# Minibinder variants against ribosomal RNA large subunit methyltransferase E

Target sequence: MSKKRSSSSNRWLNEHFKDKYVKQVHKNKSDIRSRAWFKLDDIQSSNNFLKVGMTVVDLGSSPGSWSGYAVKRVGKKGRVIACDMRPMLPIKDVVFFQGNIKNKCFFNFIETYLCHKKVHVIISDMAPNMTGHYFIDHIQAILLSKLALKMSIKVLSKGGSLLVKSFYGQEFNSFIQDVHVTFSKVKICKPNSSRARSREVYILASGRKM

Starting binder sequence: DPYADDFELDEDYVNFTIKEIRDAVREFSAGNKLLQKTAKKVKADFAKEKGIDEYVLLTLEEQQEFFKALARNFKRMQRIDPKGMAARIKANQ

The predicted pose of the binder on its target:
């Protein structure tokens, strides 16, 4: 019974922090659902990569902070398609597919919904649950980053952009080279809202070559 | 926990097979041999104890359990050979 609740148990602290974080988000602003909102706002303010009329695909969208941000930036002439295995509270004007982004059903959903319209931007803030071990957590992170890149190759229109969460580590340079194969411009972004000691960075890749 | 702020409240968004995880391990740090050996052991434990072969998509719960088992076993093996492990990781960069 108390084995999961020892004073050194990070699980208890993470659950408690989760509740407090949700309350703090509501205190700050009514349309902010998580801390990730501030990270996207930092990147958008510096780069202006989300524009009116764009179609945006949000991979790993729950709880919806990035989708809610993006839908306001692209406006009514644009659109946001969100995907997550977890449920997401509805967001006005955001189309949500609950499922695995690797599933062909998601690709079919995008093709059917868009009906010849282009995908201008893919955003991905996917991150693994931490084990606390640097190398194992880096493997989890690189799997998700590579998946987002693979999705951009399949879904993103020529000239489009990818914003993907990544982490400095042993495989980071190799991942950056893979991004350069597909995109003409690659910028590494460190949001002001990220902690300085964090290895978290964001890759903004522009000008999809094909 | 050095990653607490980066991964707080985050959850896995995609499930993988054990084979996909082991393939990523093979690519990590130019084929880190200790980590590959660890992943092979955890795969065998999952097959024996849970009946899960490496081609079946893990549930998100099973996937989290797999990565936690990787971390526990890898940390244990690092304690057995801490100097050798550090040298091999550095050389692979």

All structures and binding outcomes here were computed rather than measured.

1. E8→F in the binder's N-terminal loop and A24→L in helix 1 together underperformed the starting sequence badly in silico. E8 had only grazed target R35, while A24 had rested against target L143. The candidate could not be placed reliably. Leucine may have been too bulky at 24, but neither substitution was tested alone.

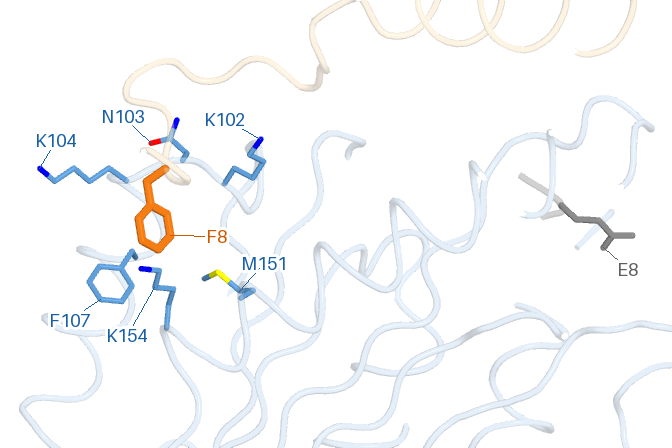
E8→F near target K102, F107 and K154, with the old binder overlaid on the new pose (old side chain gray, new orange, target blue). The close-ups each come from a single predicted structure, whose polar contacts are dashed; some don't hold up in repeat predictions, and the text doesn't count them.

2. With Y13→T in the N-terminal loop and K68→E in helix 3, predicted binding was about unchanged, and the parent sequence was kept. Y13 had lain against target G60, D84 and M126; in a shifted pose, T13 made a backbone hydrogen bond to target N100. Either residue at 68 only brushed target T131. New loop contacts with target K104 and K154 may have offset the losses.

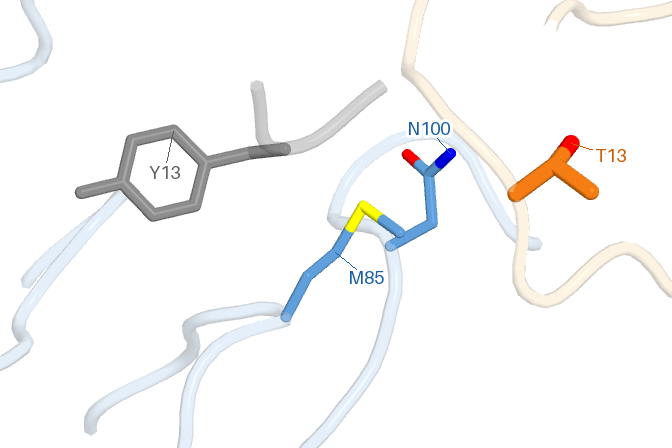
Y13→T beside target M85 and N100, with the old binder overlaid on the new pose.

3. I89→Q, in helix 4, reduced predicted binding. Isoleucine had packed against target F135, whereas glutamine found no lasting partner and the binder shifted. A polar amide was probably a poor replacement for a hydrophobic side chain next to that ring.

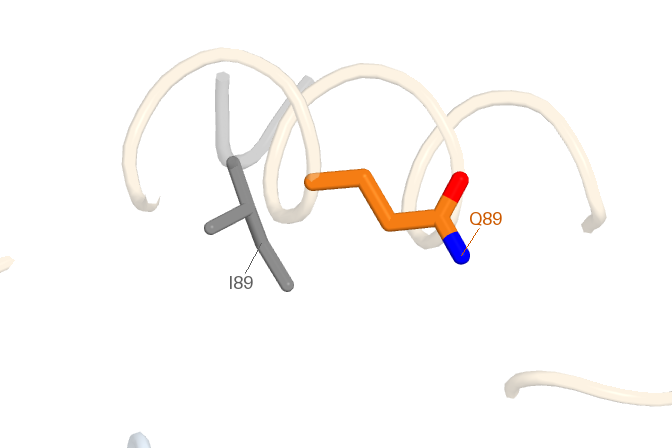
I89→Q, with the old binder overlaid and no target residue close enough to draw.

4. E27→D, in helix 1, outperformed the parent sequence by a wide margin in silico and was carried forward. Both acids formed a salt bridge with target K146, but aspartate is one methylene shorter, and the pose changed. Binder F7 left target P128 for T131 and I136, and binder I21 gained target L143. The shorter side chain may have favored a better-packed seating while preserving the charge pair.

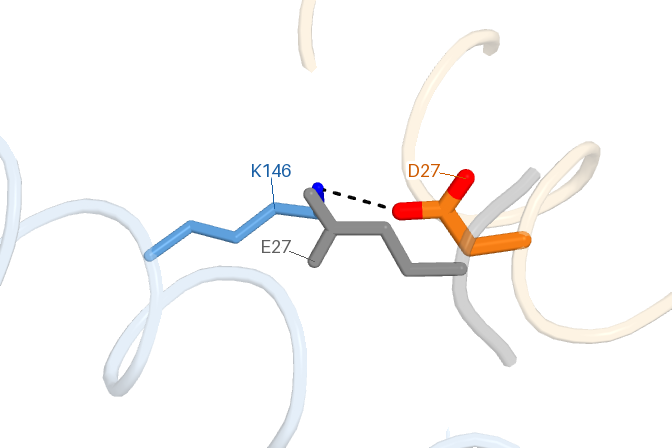
E27→D beside target K146, with the old binder overlaid on the new pose.

5. E11→N in the N-terminal loop and I89→Y in helix 4 were expected to hurt binding severely. Position 11 had no stable contact before or after. In the parent sequence, I89 had packed against target Y134 and made a backbone hydrogen bond to it; tyrosine kept neither interaction, and the binder moved. The larger ring may have fitted poorly, although its effect was not isolated.

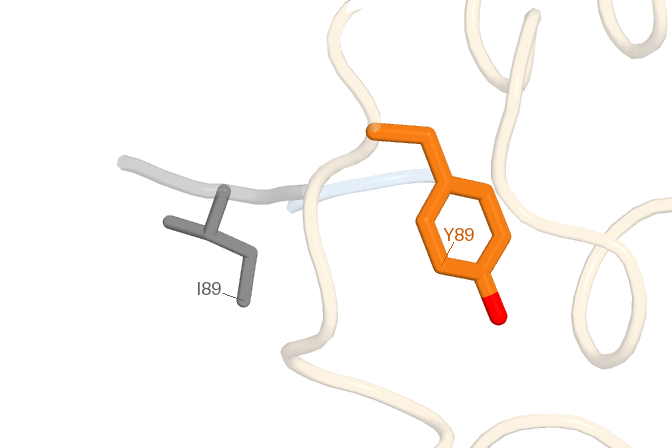
I89→Y, with the old binder overlaid and no target residue in drawing range.

6. Pairing E20→Q in helix 1 with K75→R in helix 3 sharply reduced predicted binding. E20 had formed a salt bridge with target K102, while K75 had no persistent partner. No dependable pose emerged. Neutralizing the acid was a plausible cause, though arginine could also have contributed.

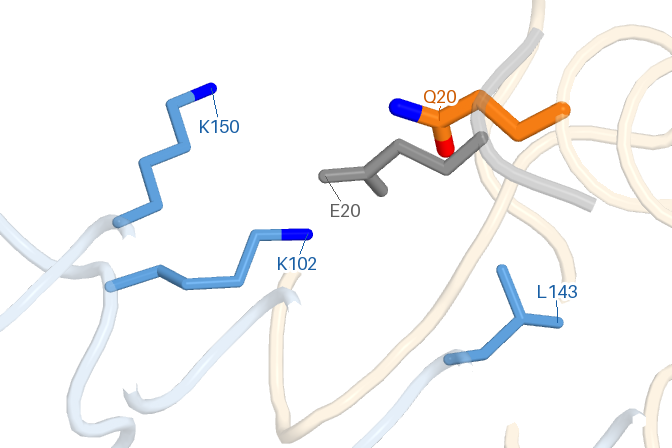
E20→Q with target K102, L143 and K150.

7. The candidate carrying E20→N and A24→V, both in helix 1, fell far below the parent sequence in silico. It removed the charge facing target K102 and put a branched side chain where alanine had fitted against target I142 and L143. Its placement was uncertain, so lost attraction and crowding both remained possible explanations.

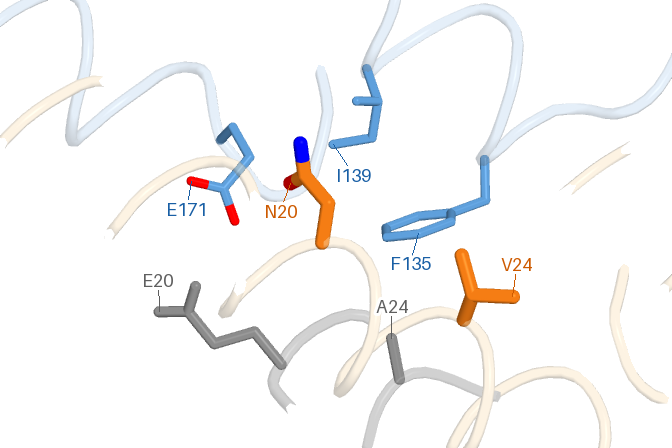
E20→N and A24→V with target F135, I139 and E171, the old binder overlaid.

8. For E20→I and V25→W, also in helix 1, predicted binding was greatly reduced. Isoleucine could not replace the salt bridge to target K102, and tryptophan may have overfilled the space valine had occupied against target F135 and I139. No trustworthy pose was available to check either idea.

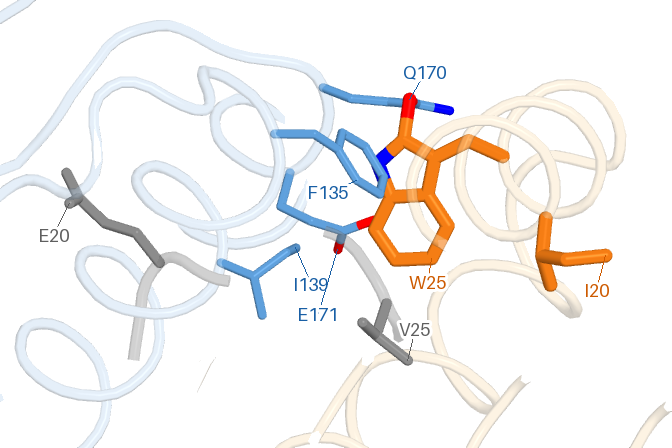
V25→W and E20→I with target F135, I139, Q170 and E171, the old binder overlaid.

9. V56→A in the loop before helix 3 and A86→K in helix 4 underperformed heavily in silico. Neither position held a stable target contact before or after, yet the pose shifted, separating binder F7 from target T131 and I136, and binder F16 from target L147. Contacts at the substituted positions did not explain this.

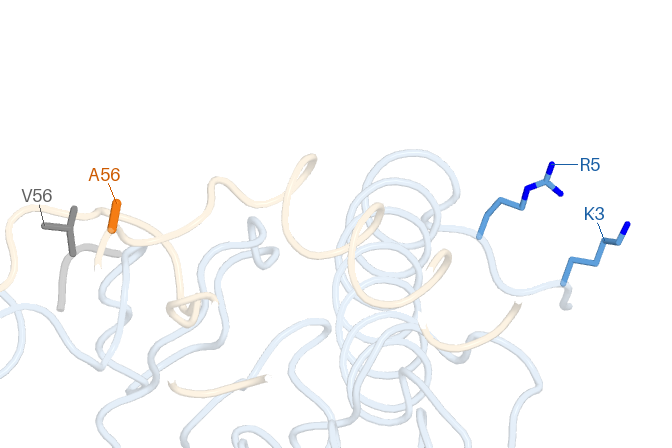
V56→A with target K3 and R5.

10. F16→D in the N-terminal loop and F74→M in helix 3 were expected to hurt binding greatly. F16 had covered target L143 and L147, and F74 had met target F135. With both rings gone, the binder had no reliable placement. A carboxylate would probably be costly to bury against two leucines, but methionine's share was unknown.

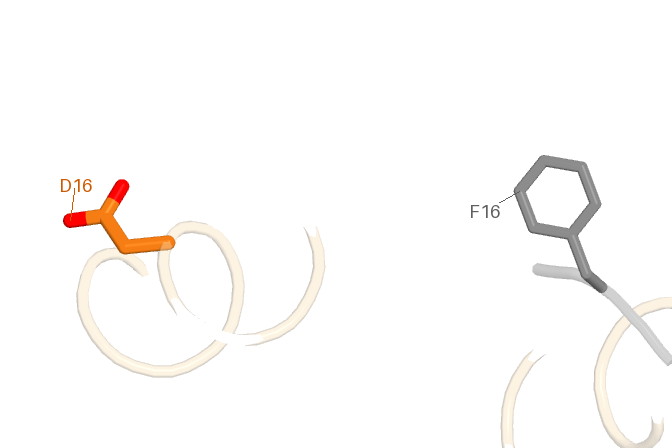
F16→D, with the old binder overlaid and no target residue near enough to show.

11. E11→K and N15→L, both in the N-terminal loop, lowered predicted binding substantially. The previously unengaged position 11 gained a backbone hydrogen bond to target N129, and position 15 kept its own to target K102. However, the pose moved, and the loss of packing by binder F7 and I21 may have outweighed the added bond.

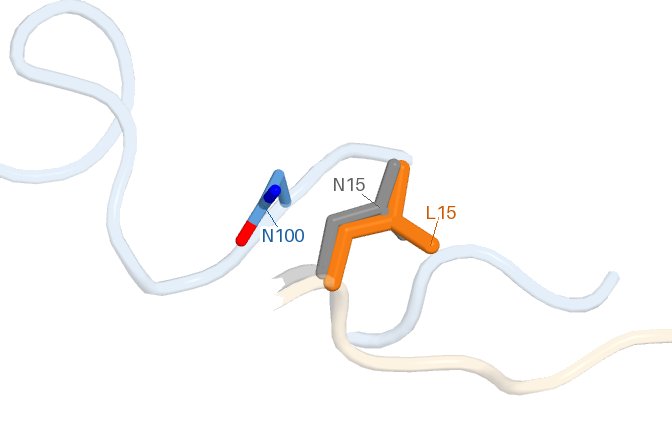
N15→L near target N100, with the old binder overlaid on the new pose.

12. L57→D in the loop before helix 3 and R88→F in helix 4 improved predicted binding, and both entered the parent sequence. Leucine had only skimmed target K102, whereas aspartate formed a salt bridge with it. Phenylalanine gave up arginine's hydrogen bond to target Q170 but still packed there and also reached target F135. Either the charge pair or the aromatic contact could have supplied the gain.

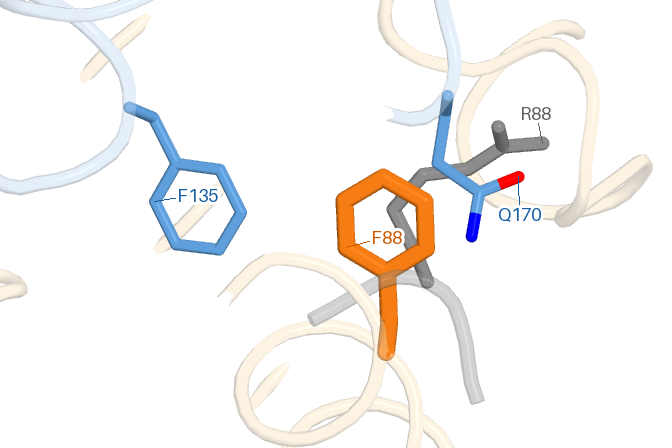
R88→F with target F135 and Q170.

13. With E20→V and F28→H in helix 1, the candidate underperformed severely in silico. E20 had bridged target K102 and K150, and F28 had nestled among target Y134, F135, H138 and I142. No credible pose remained, perhaps because the salt bridges were removed while a well-packed ring became smaller and more polar.

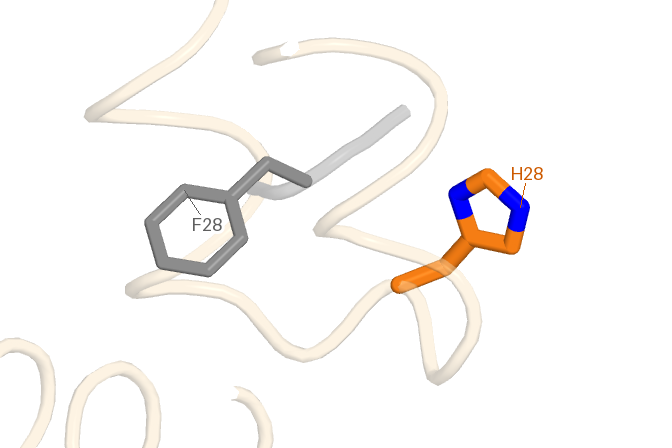
F28→H, with the old binder overlaid and no target residue close enough to draw.

14. A91→Y in helix 4 and Q93→E at the C-terminus strongly reduced predicted binding. Tyrosine lost alanine's marginal contacts with target Q170 and R199. Glutamate replaced a backbone hydrogen bond to target R199 with a salt bridge and also engaged target Y134 and G169. These local gains came with a shifted pose that broke the N-terminal loop's contacts with target T131 and H133, which may have cost more.

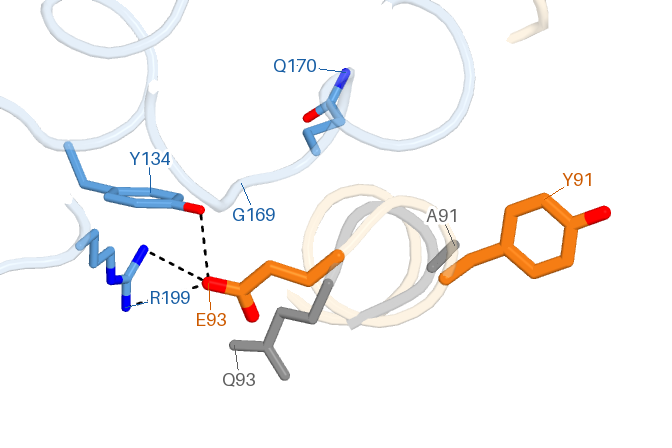
Q93→E and A91→Y with target Y134, G169, Q170 and R199, the old binder overlaid.

15. F28→L in helix 1 and F67→L in helix 3 probably underperformed in silico and were not kept. L28 retained target H138 and I142 and gained I139, but lost Y134 and F135. L67 retained target I136 and exchanged I139 for Q140. Leucine seemed to preserve much of the hydrophobic packing, without phenylalanine's reach at 28.

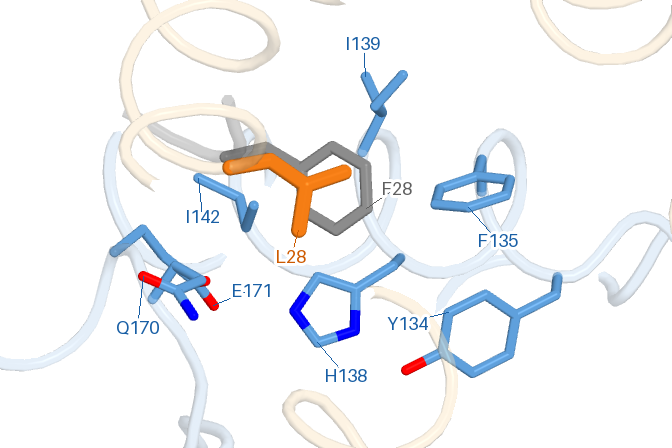
F28→L with target Y134, F135, H138, I139 and I142.

16. A4→L near the N-terminus and D27→N in helix 1 were expected to hurt binding by a large margin. Position 4 lost its backbone hydrogen bond to target H133 and merely grazed target G132. Asparagine lost the salt bridge to target K146 and only brushed target Q170 as the pose shifted. That bridge may have mattered more than any repulsion from nearby target D178, though the substitutions were not separated.

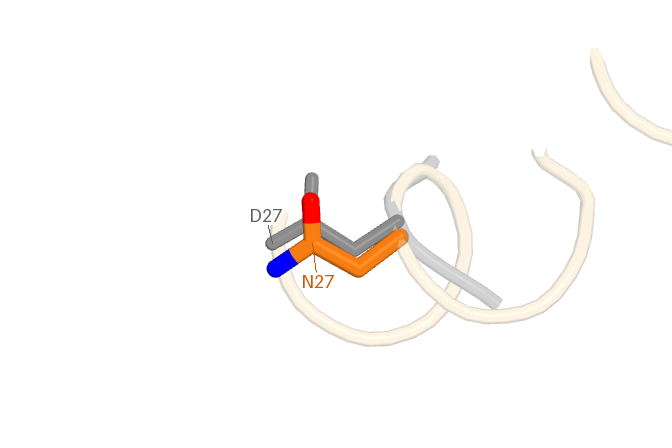
D27→N, with the old binder overlaid and no target residue in drawing range.

17. V14→I, in the N-terminal loop, left predicted binding essentially unchanged, and the parent sequence stood. Both side chains lay against target K102 and L147, with isoleucine touching target I101 in place of N100. The site appeared to tolerate the extra carbon without benefiting from it.

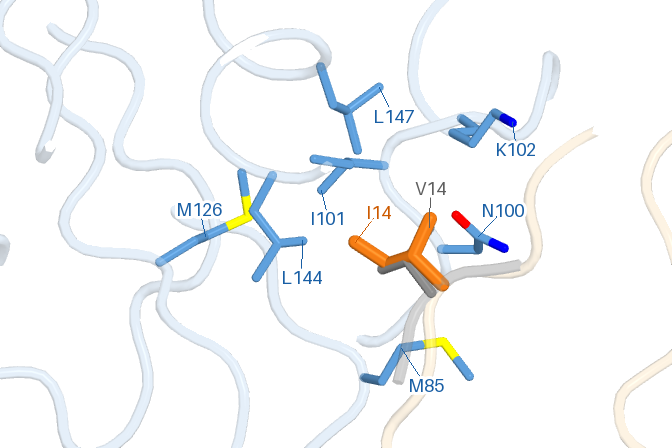
V14→I with target N100, I101, K102 and L147.

18. V14→I combined with the neighboring N15→V slightly outperformed the parent sequence in silico, and both were adopted. I14 packed against target K102 and L147, and V15 kept the backbone hydrogen bond to target K102. Since V14→I alone had been neutral, the gain probably depended on valine. The contacts did not explain it, though β-branching may have steadied the loop.

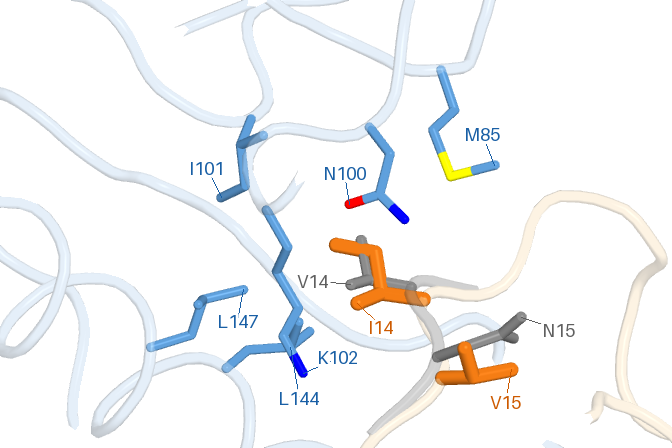
V14→I and N15→V with target M85, N100, K102 and L147.

19. V15→Q, in the same loop, slightly reduced predicted binding. The backbone hydrogen bond to target K102 survived, but binder F7, V25 and F28 lost contact with target T131, F135 and Y134, respectively. Despite some new contacts near the binder's N-terminus, the more flexible side chain may have indirectly loosened the packing.

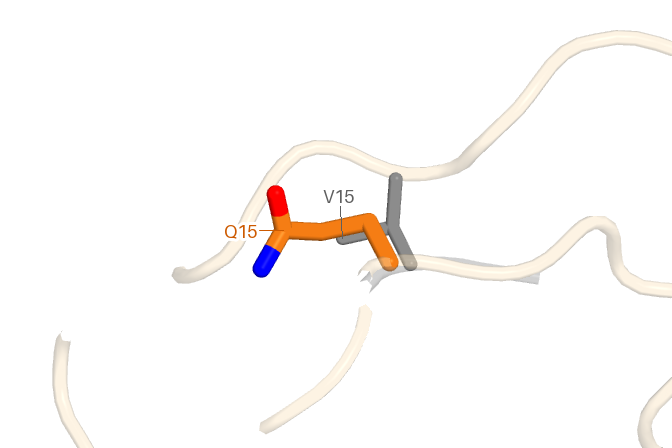
V15→Q, with no target residue near enough to show.

Candidate 18 was the best overall and far outperformed the starting sequence in silico. It carried V14→I, N15→V, E27→D, L57→D and R88→F.

Final binder sequence: DPYADDFELDEDYIVFTIKEIRDAVRDFSAGNKLLQKTAKKVKADFAKEKGIDEYVDLTLEEQQEFFKALARNFKRMQRIDPKGMAAFIKANQ

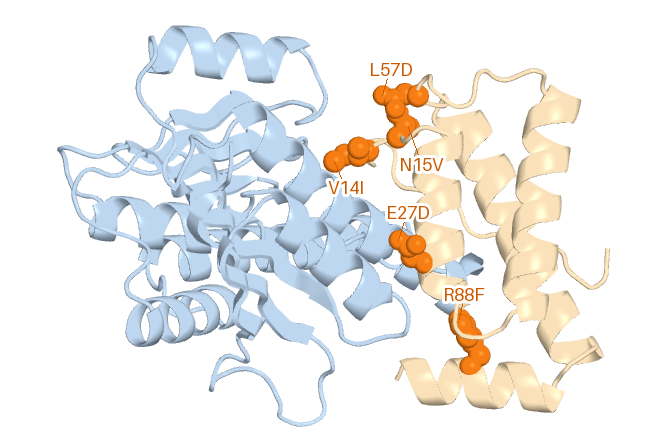
The whole final complex, with the target pale blue, the binder pale orange and side chains that differ from the start as orange spheres.

The predictions favored a binder that covered the target's largely hydrophobic helical surface from Y134 to L147 and set acids against the lysines beside it. Binder F28, V25, F67, A71 and F74 covered target H133 to I142, with I89 against target Y134. Binder F16, I21 and a small A24 met target L143, while either valine or isoleucine at 14 suited target L147. Among the binder's acids, E20 paired with target K102 and K150, D57 with K102, and D27 with K146. Aspartate over glutamate at 27 was the clearest single gain. Valine was mildly preferred at 15, which bonded through its backbone. F88 was favored only in combination with D57, and its contacts did not persist in the final model.

The predictions disfavored glutamine at binder position 89. On the weaker evidence of paired substitutions, they also argued against removing the charge at 20 or 27, enlarging 24, 25 or 89, and making 16 or 28 more polar. They favored preserving the final pose, with binder F7 against target T131 and I136, over adding local bonds that came with a displaced binder.